Designing a minibinder against an Acinetobacter serine hydrolase

The surface this binder covers is made of a helix, a short stretch of strand and the loops beside them. It is rich in acidic side chains, with a phenylalanine, a valine and a proline lying among them. It belongs to a serine hydrolase family protein from Acinetobacter, and the sequence used here may be a single domain of that protein. All structures and binding effects described below are inferred by computation and have not been observed experimentally.

The target sequence: MKNVYIIHGYRAVPEDHWFIWLEQHIQQAGATAERIFLADSAHPDPEVWQECLNAQCSVLDENTIIVAHSLGCLSSLNFLSKSLQHSSIAAGIFVSGFTEKLKAIPELDTFIESQRLDDKLLRQKILRRYVFLSSNDPFVPPPLSIRLGQRLNAQLLEIKQAGHFMQEDGYTAFPQLWDVLRPLLSES

The starting design, a helical minibinder of 89 residues: MASRKERRKRYLKIFRQGFQFLKELFESFQSSNPSGKFSRSEIRELIRAFRQVHRAHARAIANGLVDEEVFSSFDYAEKVLATAARNRR

Structure prediction before any mutation:
Amino acid sequence: MKNVYIIHGYRAVPEDHWFIWLEQHIQQAGATAERIFLADSAHPDPEVWQECLNAQCSVLDENTIIVAHSLGCLSSLNFLSKSLQHSSIAAGIFVSGFTEKLKAIPELDTFIESQRLDDKLLRQKILRRYVFLSSNDPFVPPPLSIRLGQRLNAQLLEIKQAGHFMQEDGYTAFPQLWDVLRPLLSES
Amino acid sequence: MASRKERRKRYLKIFRQGFQFLKELFESFQSSNPSGKFSRSEIRELIRAFRQVHRAHARAIANGLVDEEVFSSFDYAEKVLATAARNRR
């Protein structure tokens, strides 16, 4: 049985955007899902976020799928670089992910600079890798998400005019993500 | 049938009960830890207690809650977790 962790980003909570919608679809498909809480997301601390991930993502095995948004992608990849030394997960889906500083949000520079990814391990231990990007993301320019995808050797999935995949951009549902995730829930 | 106002009131009661439990749990761990450090299991327990607070808060907000004291209390609850995580043993 697949278990999915849904991981929010900067200034978000687990109830935002499409996270509840996705959780409900996963559960209706017979898998388990958990929306992860990253504390103080308006003033994120990289060590606090790592401890939140460590405490809540207690099962990391071949049935685990990570779905993360924005800064949550980076924090999750830093966490997985440390935690997957001796295990693999089924998939990672990284929505508007990046590993480089954001011109639009310089307040995050220190957080971003503190993250350390083990690219080789991530490519080996995350068995399926996907990056969603929006053509008009006002915070994460497309080249940054494309470079994350190259770094991870991931499938790139561009959606035109999706903003930053937020409820303000019309994303209270995310059927394109579900189309990718649903078949992964039934793989052996 | 419960109105949106009645549902809001129900979730606010659950929020207050959960917040009080989280606060007492945190204070208990602080008082039993002269080093000011928290174990991983203590952090996990605080997160478990917080998830109940967070869930009740989110449901109250979804039902129209606007209350500055509740927003302050929720902010404090988030700081509890950040404090514990920064001070892991």

The binder meets the target with its second and third helices and the tail that follows. At the start, its Phe50 and Leu81 rest against target Phe37, its Ala82 and Ala85 lie over target Val48, and several of its basic residues pair with target carboxylates. Each trial alters the working design, meaning the best one so far, and is judged against it.

What happens with Arg40Asp, near the beginning of the binder's second helix? Computed binding goes down, and the starting design stays. Arg40 only grazes target Asn54, and the variant cannot be placed on the target with confidence, so its contacts are unknown. Losing so faint a contact explains little, but turning a positive charge negative near an acidic surface is a plausible cost.

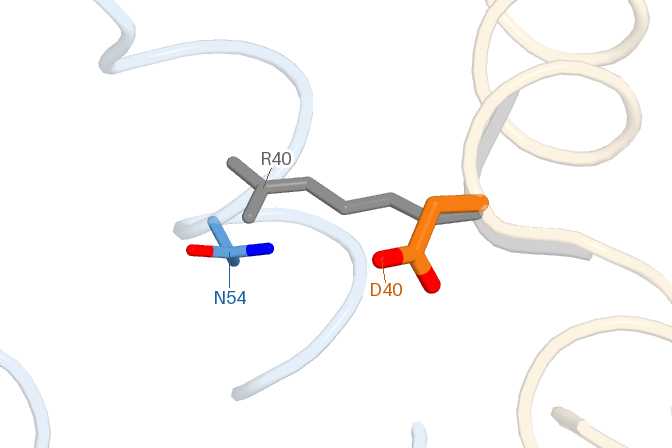
Arg40Asp beside target Asn54, with the variant laid onto the earlier design's pose, the old side chain in gray, the new one in orange and the target residue in blue. Only one of the repeated predictions is pictured each time, with dashes for its possible hydrogen bonds; the text goes by what most predictions agree on, which may be fewer bonds.

How do Ala85Leu and Arg86Lys fare together in the third helix? They come out far ahead in the prediction, and both enter the working design. Ala85 lies against target Val48 and Glu51, whereas the larger leucine reaches Glu51 and Cys52. Lys86 gives up the arginine's salt bridge to target Asp45 and only brushes Val48. The binder also shifts, bringing its Arg40 to target Ser58, its Ile43 to target Ala55 and its Arg44 into a salt bridge with target Glu34. More hydrophobic bulk against the target helix is a likely benefit, though the two substitutions cannot be credited separately.

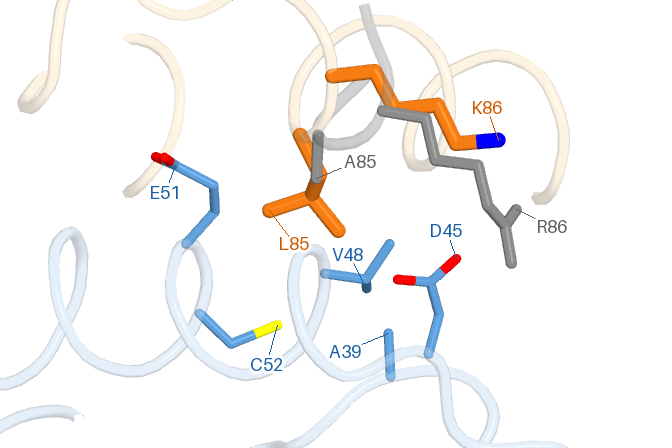
Ala85Leu and Arg86Lys with target Ala39, Asp45, Val48, Glu51 and Cys52.

What does Ala82Ile do, one turn earlier in the same helix? It is computed to be favorable and is carried forward. In the shifted pose, Ala82 has no consistent partner. Isoleucine extends just far enough to touch target Ala39 and Val48 lightly, and binder Lys86 now settles against that valine too. The branched side chain probably helps fill a gap that a methyl group leaves open.

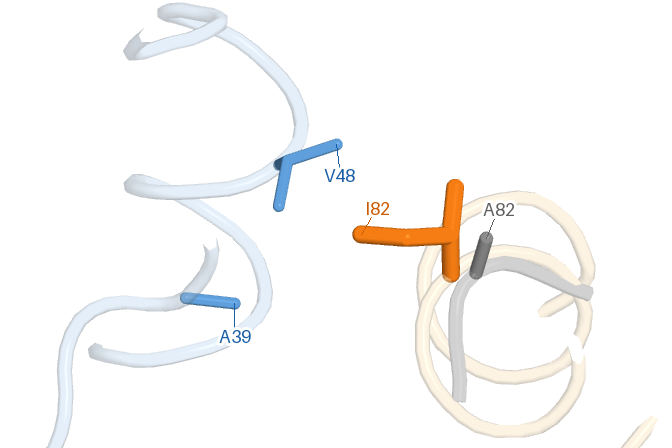
Ala82Ile with target Ala39 and Val48.

What about Arg51Val in the second helix, combined with Leu85Ile in the third? Computed binding goes up, and the working design takes both. Binder Arg51 lies against target Pro14 and Phe37, forms a salt bridge with Glu15 and hydrogen bonds to the backbone of Arg35, but it also sits near that arginine's positive charge. Valine trades all this for compact contact with target Phe37 and Gln56. Ile85 keeps the leucine's current contacts with target Val48 and Glu51 but lets go of Cys52.

The pose moves again. Binder Ile47 gains target Glu51 and Cys52, binder Arg40 leaves target Asn54 and Ser58 for a salt bridge with Glu51, and binder Ile43 loses target Ala55. Relief of charge repulsion and a better seat for the second helix may both contribute, but neither substitution is tested alone.

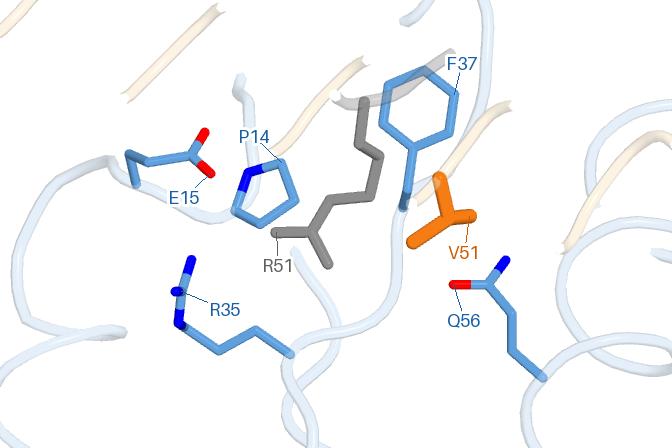
Arg51Val with target Pro14, Glu15, Arg35, Phe37 and Gln56.

How does the design respond to Ile85Arg? It falls far behind in the prediction, so isoleucine stays. Ile85 sits against target Val48 and Glu51, and the arginine variant has no reliable placement. Although there are acids nearby for an arginine to pair with, the result suggests that this spot needs snug nonpolar packing and cannot accommodate a long, charged side chain.

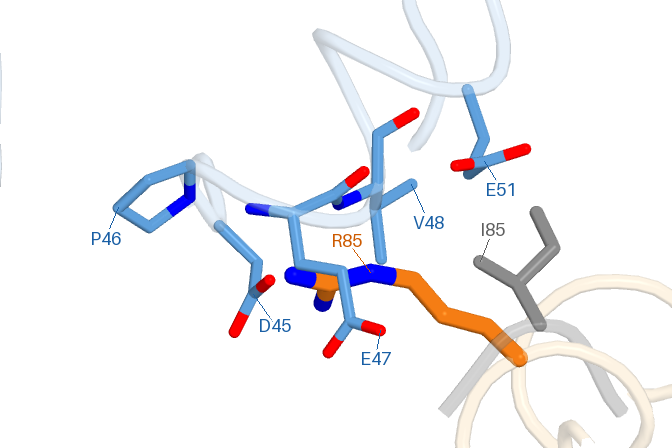
Ile85Arg laid onto the earlier design's pose, with target Asp45, Pro46, Glu47, Val48 and Glu51.

What comes of His54Tyr in the second helix with Arg88Phe in the tail? The pair is computed to be unfavorable and is dropped. His54 nestles against target Val13, Pro14, Glu15 and Phe37 and hydrogen bonds to Glu15. Tyrosine retains all of this except the contact with Val13. Phe88 cannot make the arginine's salt bridges to target Glu47 and Glu51 and only skims the latter, while binder Arg89 moves against target Glu47. Either the altered fit at the loop or the lost charge pairing could be responsible.

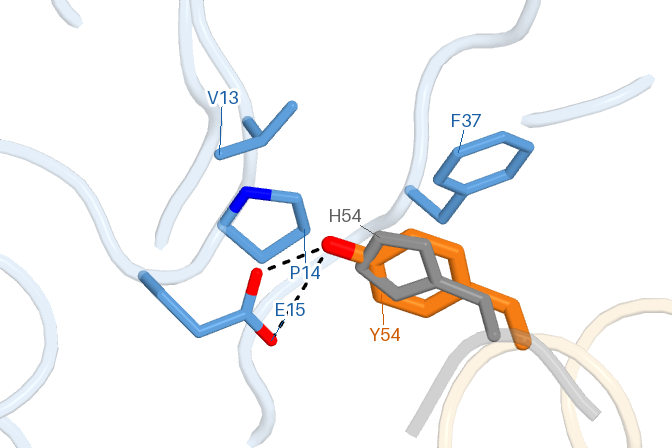
His54Tyr with target Val13, Pro14, Glu15 and Phe37.

Where does Ile43Val leave the design? Computed binding is about the same, and the working design keeps isoleucine. This second-helix residue makes only glancing contact with target Glu51, and the shorter valine has no lasting contact at all. Binder Arg44 picks up a hydrogen bond to target Asn54. Position 43 seems to lie at the rim, where one carbon matters little.

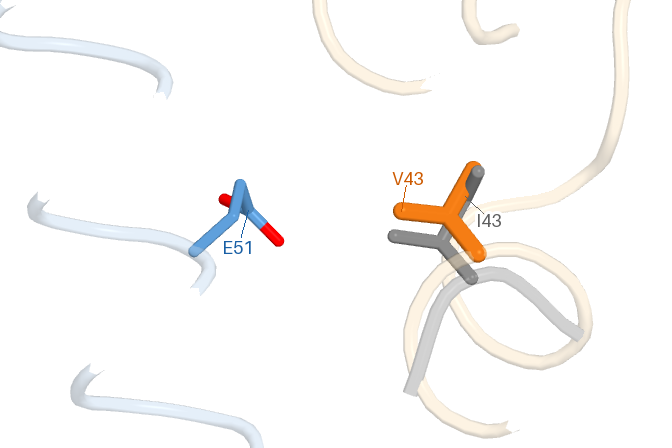
Ile43Val with target Glu51.

What is the effect of Glu24Asn in the first helix together with Arg88Lys? The prediction is essentially level, and neither is adopted. Binder position 24 does not engage the target with either side chain. Lys88 reproduces the arginine's salt bridges to target Glu47 and Glu51, as one might expect from another long, positive residue. Elsewhere, binder Lys86 gains a salt bridge to target Glu47, while binder Glu78 comes near the like charge of target Asp40.

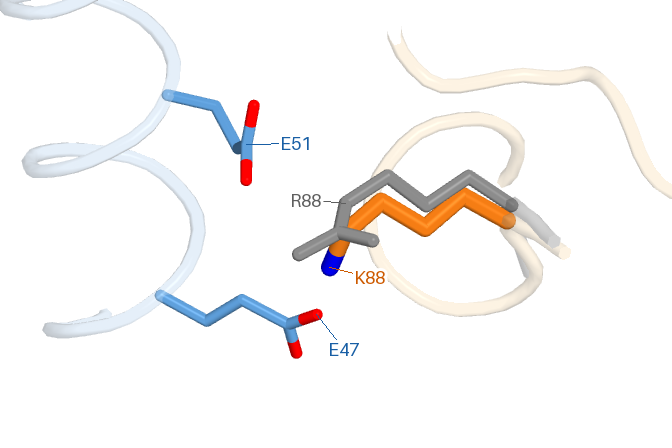
Arg88Lys with target Glu47 and Glu51.

And Phe50Met in the second helix, paired with Arg88His? This is computed to be roughly neutral, leaving the working design as it is. Methionine lies against target Phe37 as the phenylalanine does, so a flexible hydrophobic side chain appears able to stand in for the ring. His88 loses the salt bridges to target Glu47 and Glu51, and binder Lys86 leaves target Val48. Meanwhile binder Arg44 bonds to target Asn54, and binder Glu78 presses against target Asp40. Unless these changes offset one another, the tail's salt bridges are worth less than they appear.

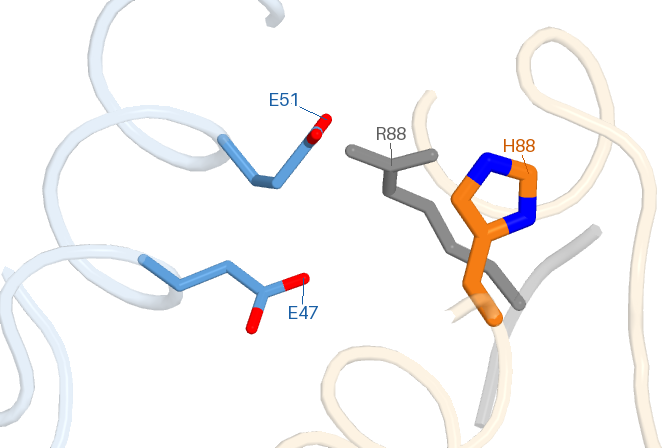
Arg88His with target Glu47 and Glu51.

What does Ile47Val do in the middle of the second helix? It comes out behind in the prediction and is not kept. Ile47 spans target Glu51, Cys52 and Ala55, while valine reaches only the last two. Binder Ile43 moves onto target Glu51, but binder Arg88 stops packing there and binder Lys86 comes off target Val48. The same trimming that is tolerated at position 43 is costly here, probably because it loosens the center of the interface.

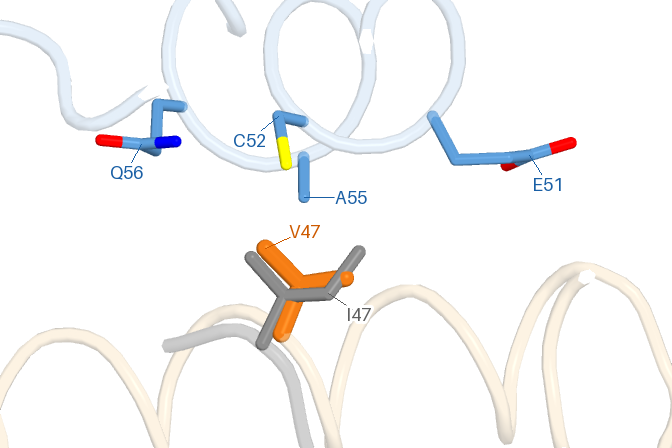
Ile47Val with target Glu51, Cys52, Ala55 and Gln56.

How do Arg44Lys and His54Glu play out, both in the second helix? Computed binding hardly moves, and the working design is unchanged. Lys44 rests on target Ala55 just as the arginine does. Glu54 still touches target Pro14 and Phe37, but loses Val13 and replaces the hydrogen bond to Glu15 with a close approach of two negative charges. Binder Ile47 gains target Gln56, binder Arg55 nears target Arg35, and binder Lys86 loses its packing on target Asp45. These contacts would suggest a loss, so they do not explain the even result.

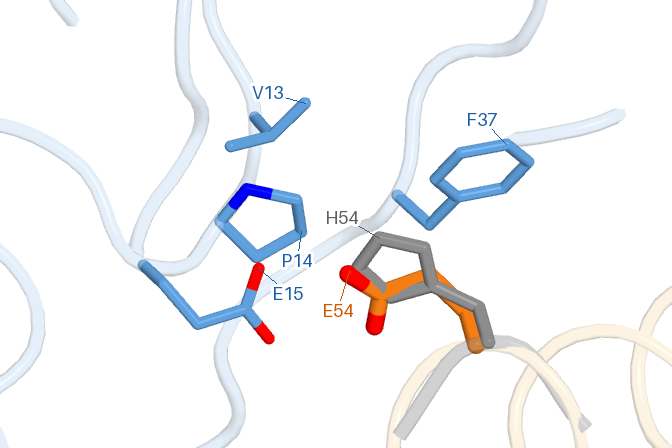
His54Glu with target Val13, Pro14, Glu15 and Phe37.

What follows from Ile82Met with Arg88Asn? The combination is computed to be strongly unfavorable and is discarded. Methionine touches target Asp40 and Val48, as Ile82 now does, while Asn88 makes no stable contact. Around them, binder Glu78 loses its hydrogen bond to the backbone of target Asp40, and binder Lys86 loses its salt bridge to target Asp45. Binder Arg89 pairs with target Asp45 and Glu47 instead. Since the His88 variant loses the same tail contacts without a clear penalty, methionine may be unsettling the third helix, but this trial does not isolate it.

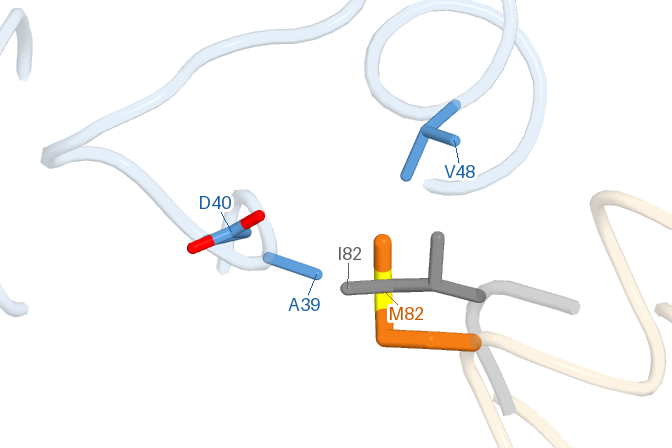
Ile82Met with target Ala39, Asp40 and Val48.

What if Ile47Val is accompanied by Arg88Lys? Computed binding goes down, and both are set aside. Lys88 preserves the salt bridges to target Glu47 and Glu51, but Val47 holds only target Ala55, having lost Glu51 and Cys52. Because Ile47Val is unfavorable alone and Arg88Lys appears in a neutral pair, the shortened side chain at 47 is the likelier cause.

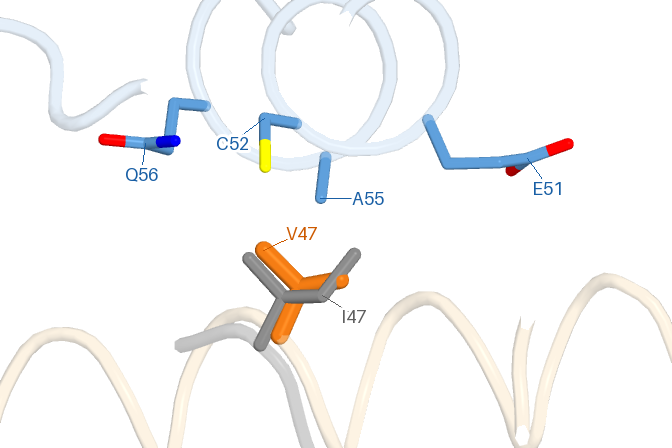
Ile47Val shown among target Glu51, Cys52, Ala55 and Gln56.

How does Glu78Asn fare in the third helix? It comes out behind in the prediction, so glutamate remains. Glu78 hydrogen bonds to the backbone of target Asp40, whereas the shorter asparagine merely brushes Ala39 and Asp40. Removing an acid next to another acid might seem helpful, but the reach to that backbone apparently matters more than any repulsion.

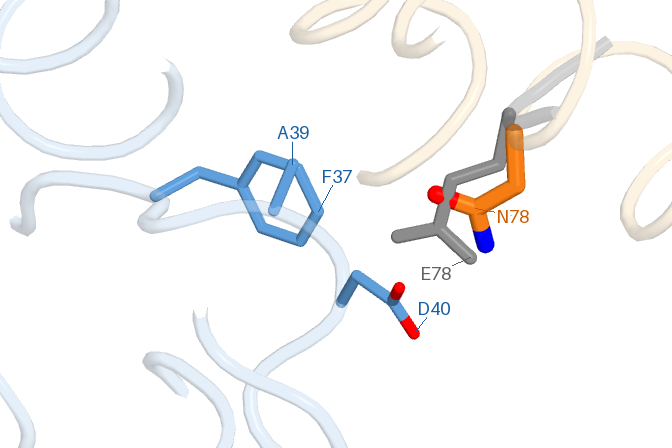
Glu78Asn with target Phe37, Ala39 and Asp40.

What does Arg55Lys change in the second helix? The prediction is about even, and arginine is retained. Arg55 forms a salt bridge with target Glu34, while lysine finds no regular partner, and binder Glu78 draws near the charge of target Asp40. The bridge probably adds little, as is common for charge pairs exposed to water.

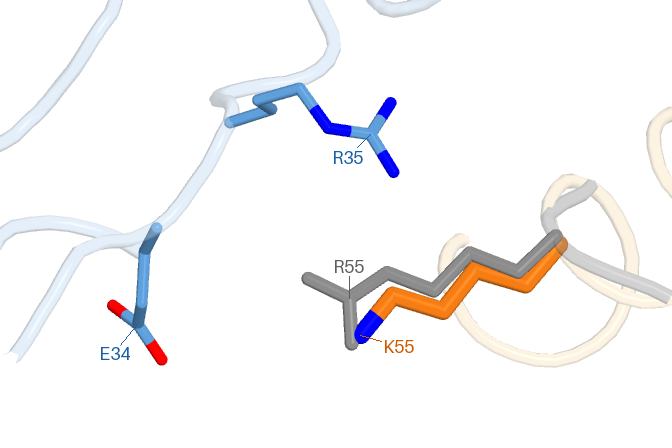
Arg55Lys with target Glu34 and Arg35.

The best design overall is the working design reached in the fourth trial. It differs from the start by Arg51Val, Ala82Ile, Ala85Ile and Arg86Lys, comes out far ahead of it in the prediction, and has a confidently modelled interface.

Its sequence: MASRKERRKRYLKIFRQGFQFLKELFESFQSSNPSGKFSRSEIRELIRAFVQVHRAHARAIANGLVDEEVFSSFDYAEKVLITAIKNRR

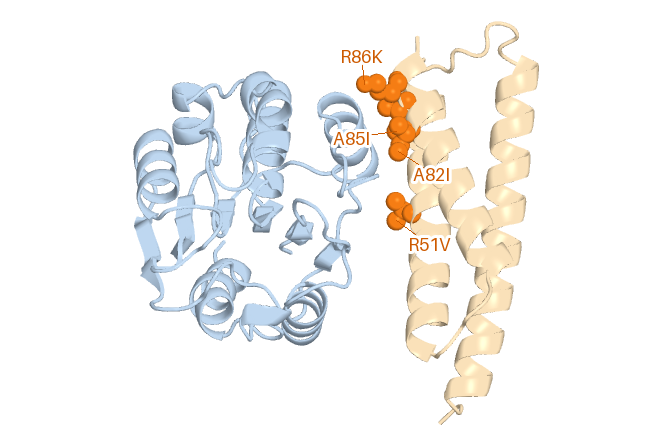
The whole final complex, with the target in pale blue, the binder in pale orange and the side chains that differ from the start as orange spheres.

Against this target, the predictions favor branched hydrophobic side chains along the helix bearing Val48, Glu51, Cys52 and Ala55. Binder positions 47, 82 and 85 carry that packing, with isoleucine preferred over valine at 47 and over alanine at 82, and isoleucine or leucine present at 85 in the improved designs. A second patch, around target Phe37 and Pro14, is covered by binder Phe50, Val51 and His54. It looks more tolerant, since methionine at 50 and glutamate at 54 each appear in a neutral pair.

Around this core, the predictions favor keeping binder Glu78 to reach the backbone of target Asp40. Basic residues at binder positions 40, 86 and 88 complement the target's acids, although the salt bridges from 88 and from 55 seem individually dispensable. The substitutions to avoid are arginine at 85, aspartate at 40, valine at 47 and asparagine at 78. Methionine at 82 and tyrosine at 54 also call for caution, though each is computed to be unfavorable only in a trial that also removes the charge at 88.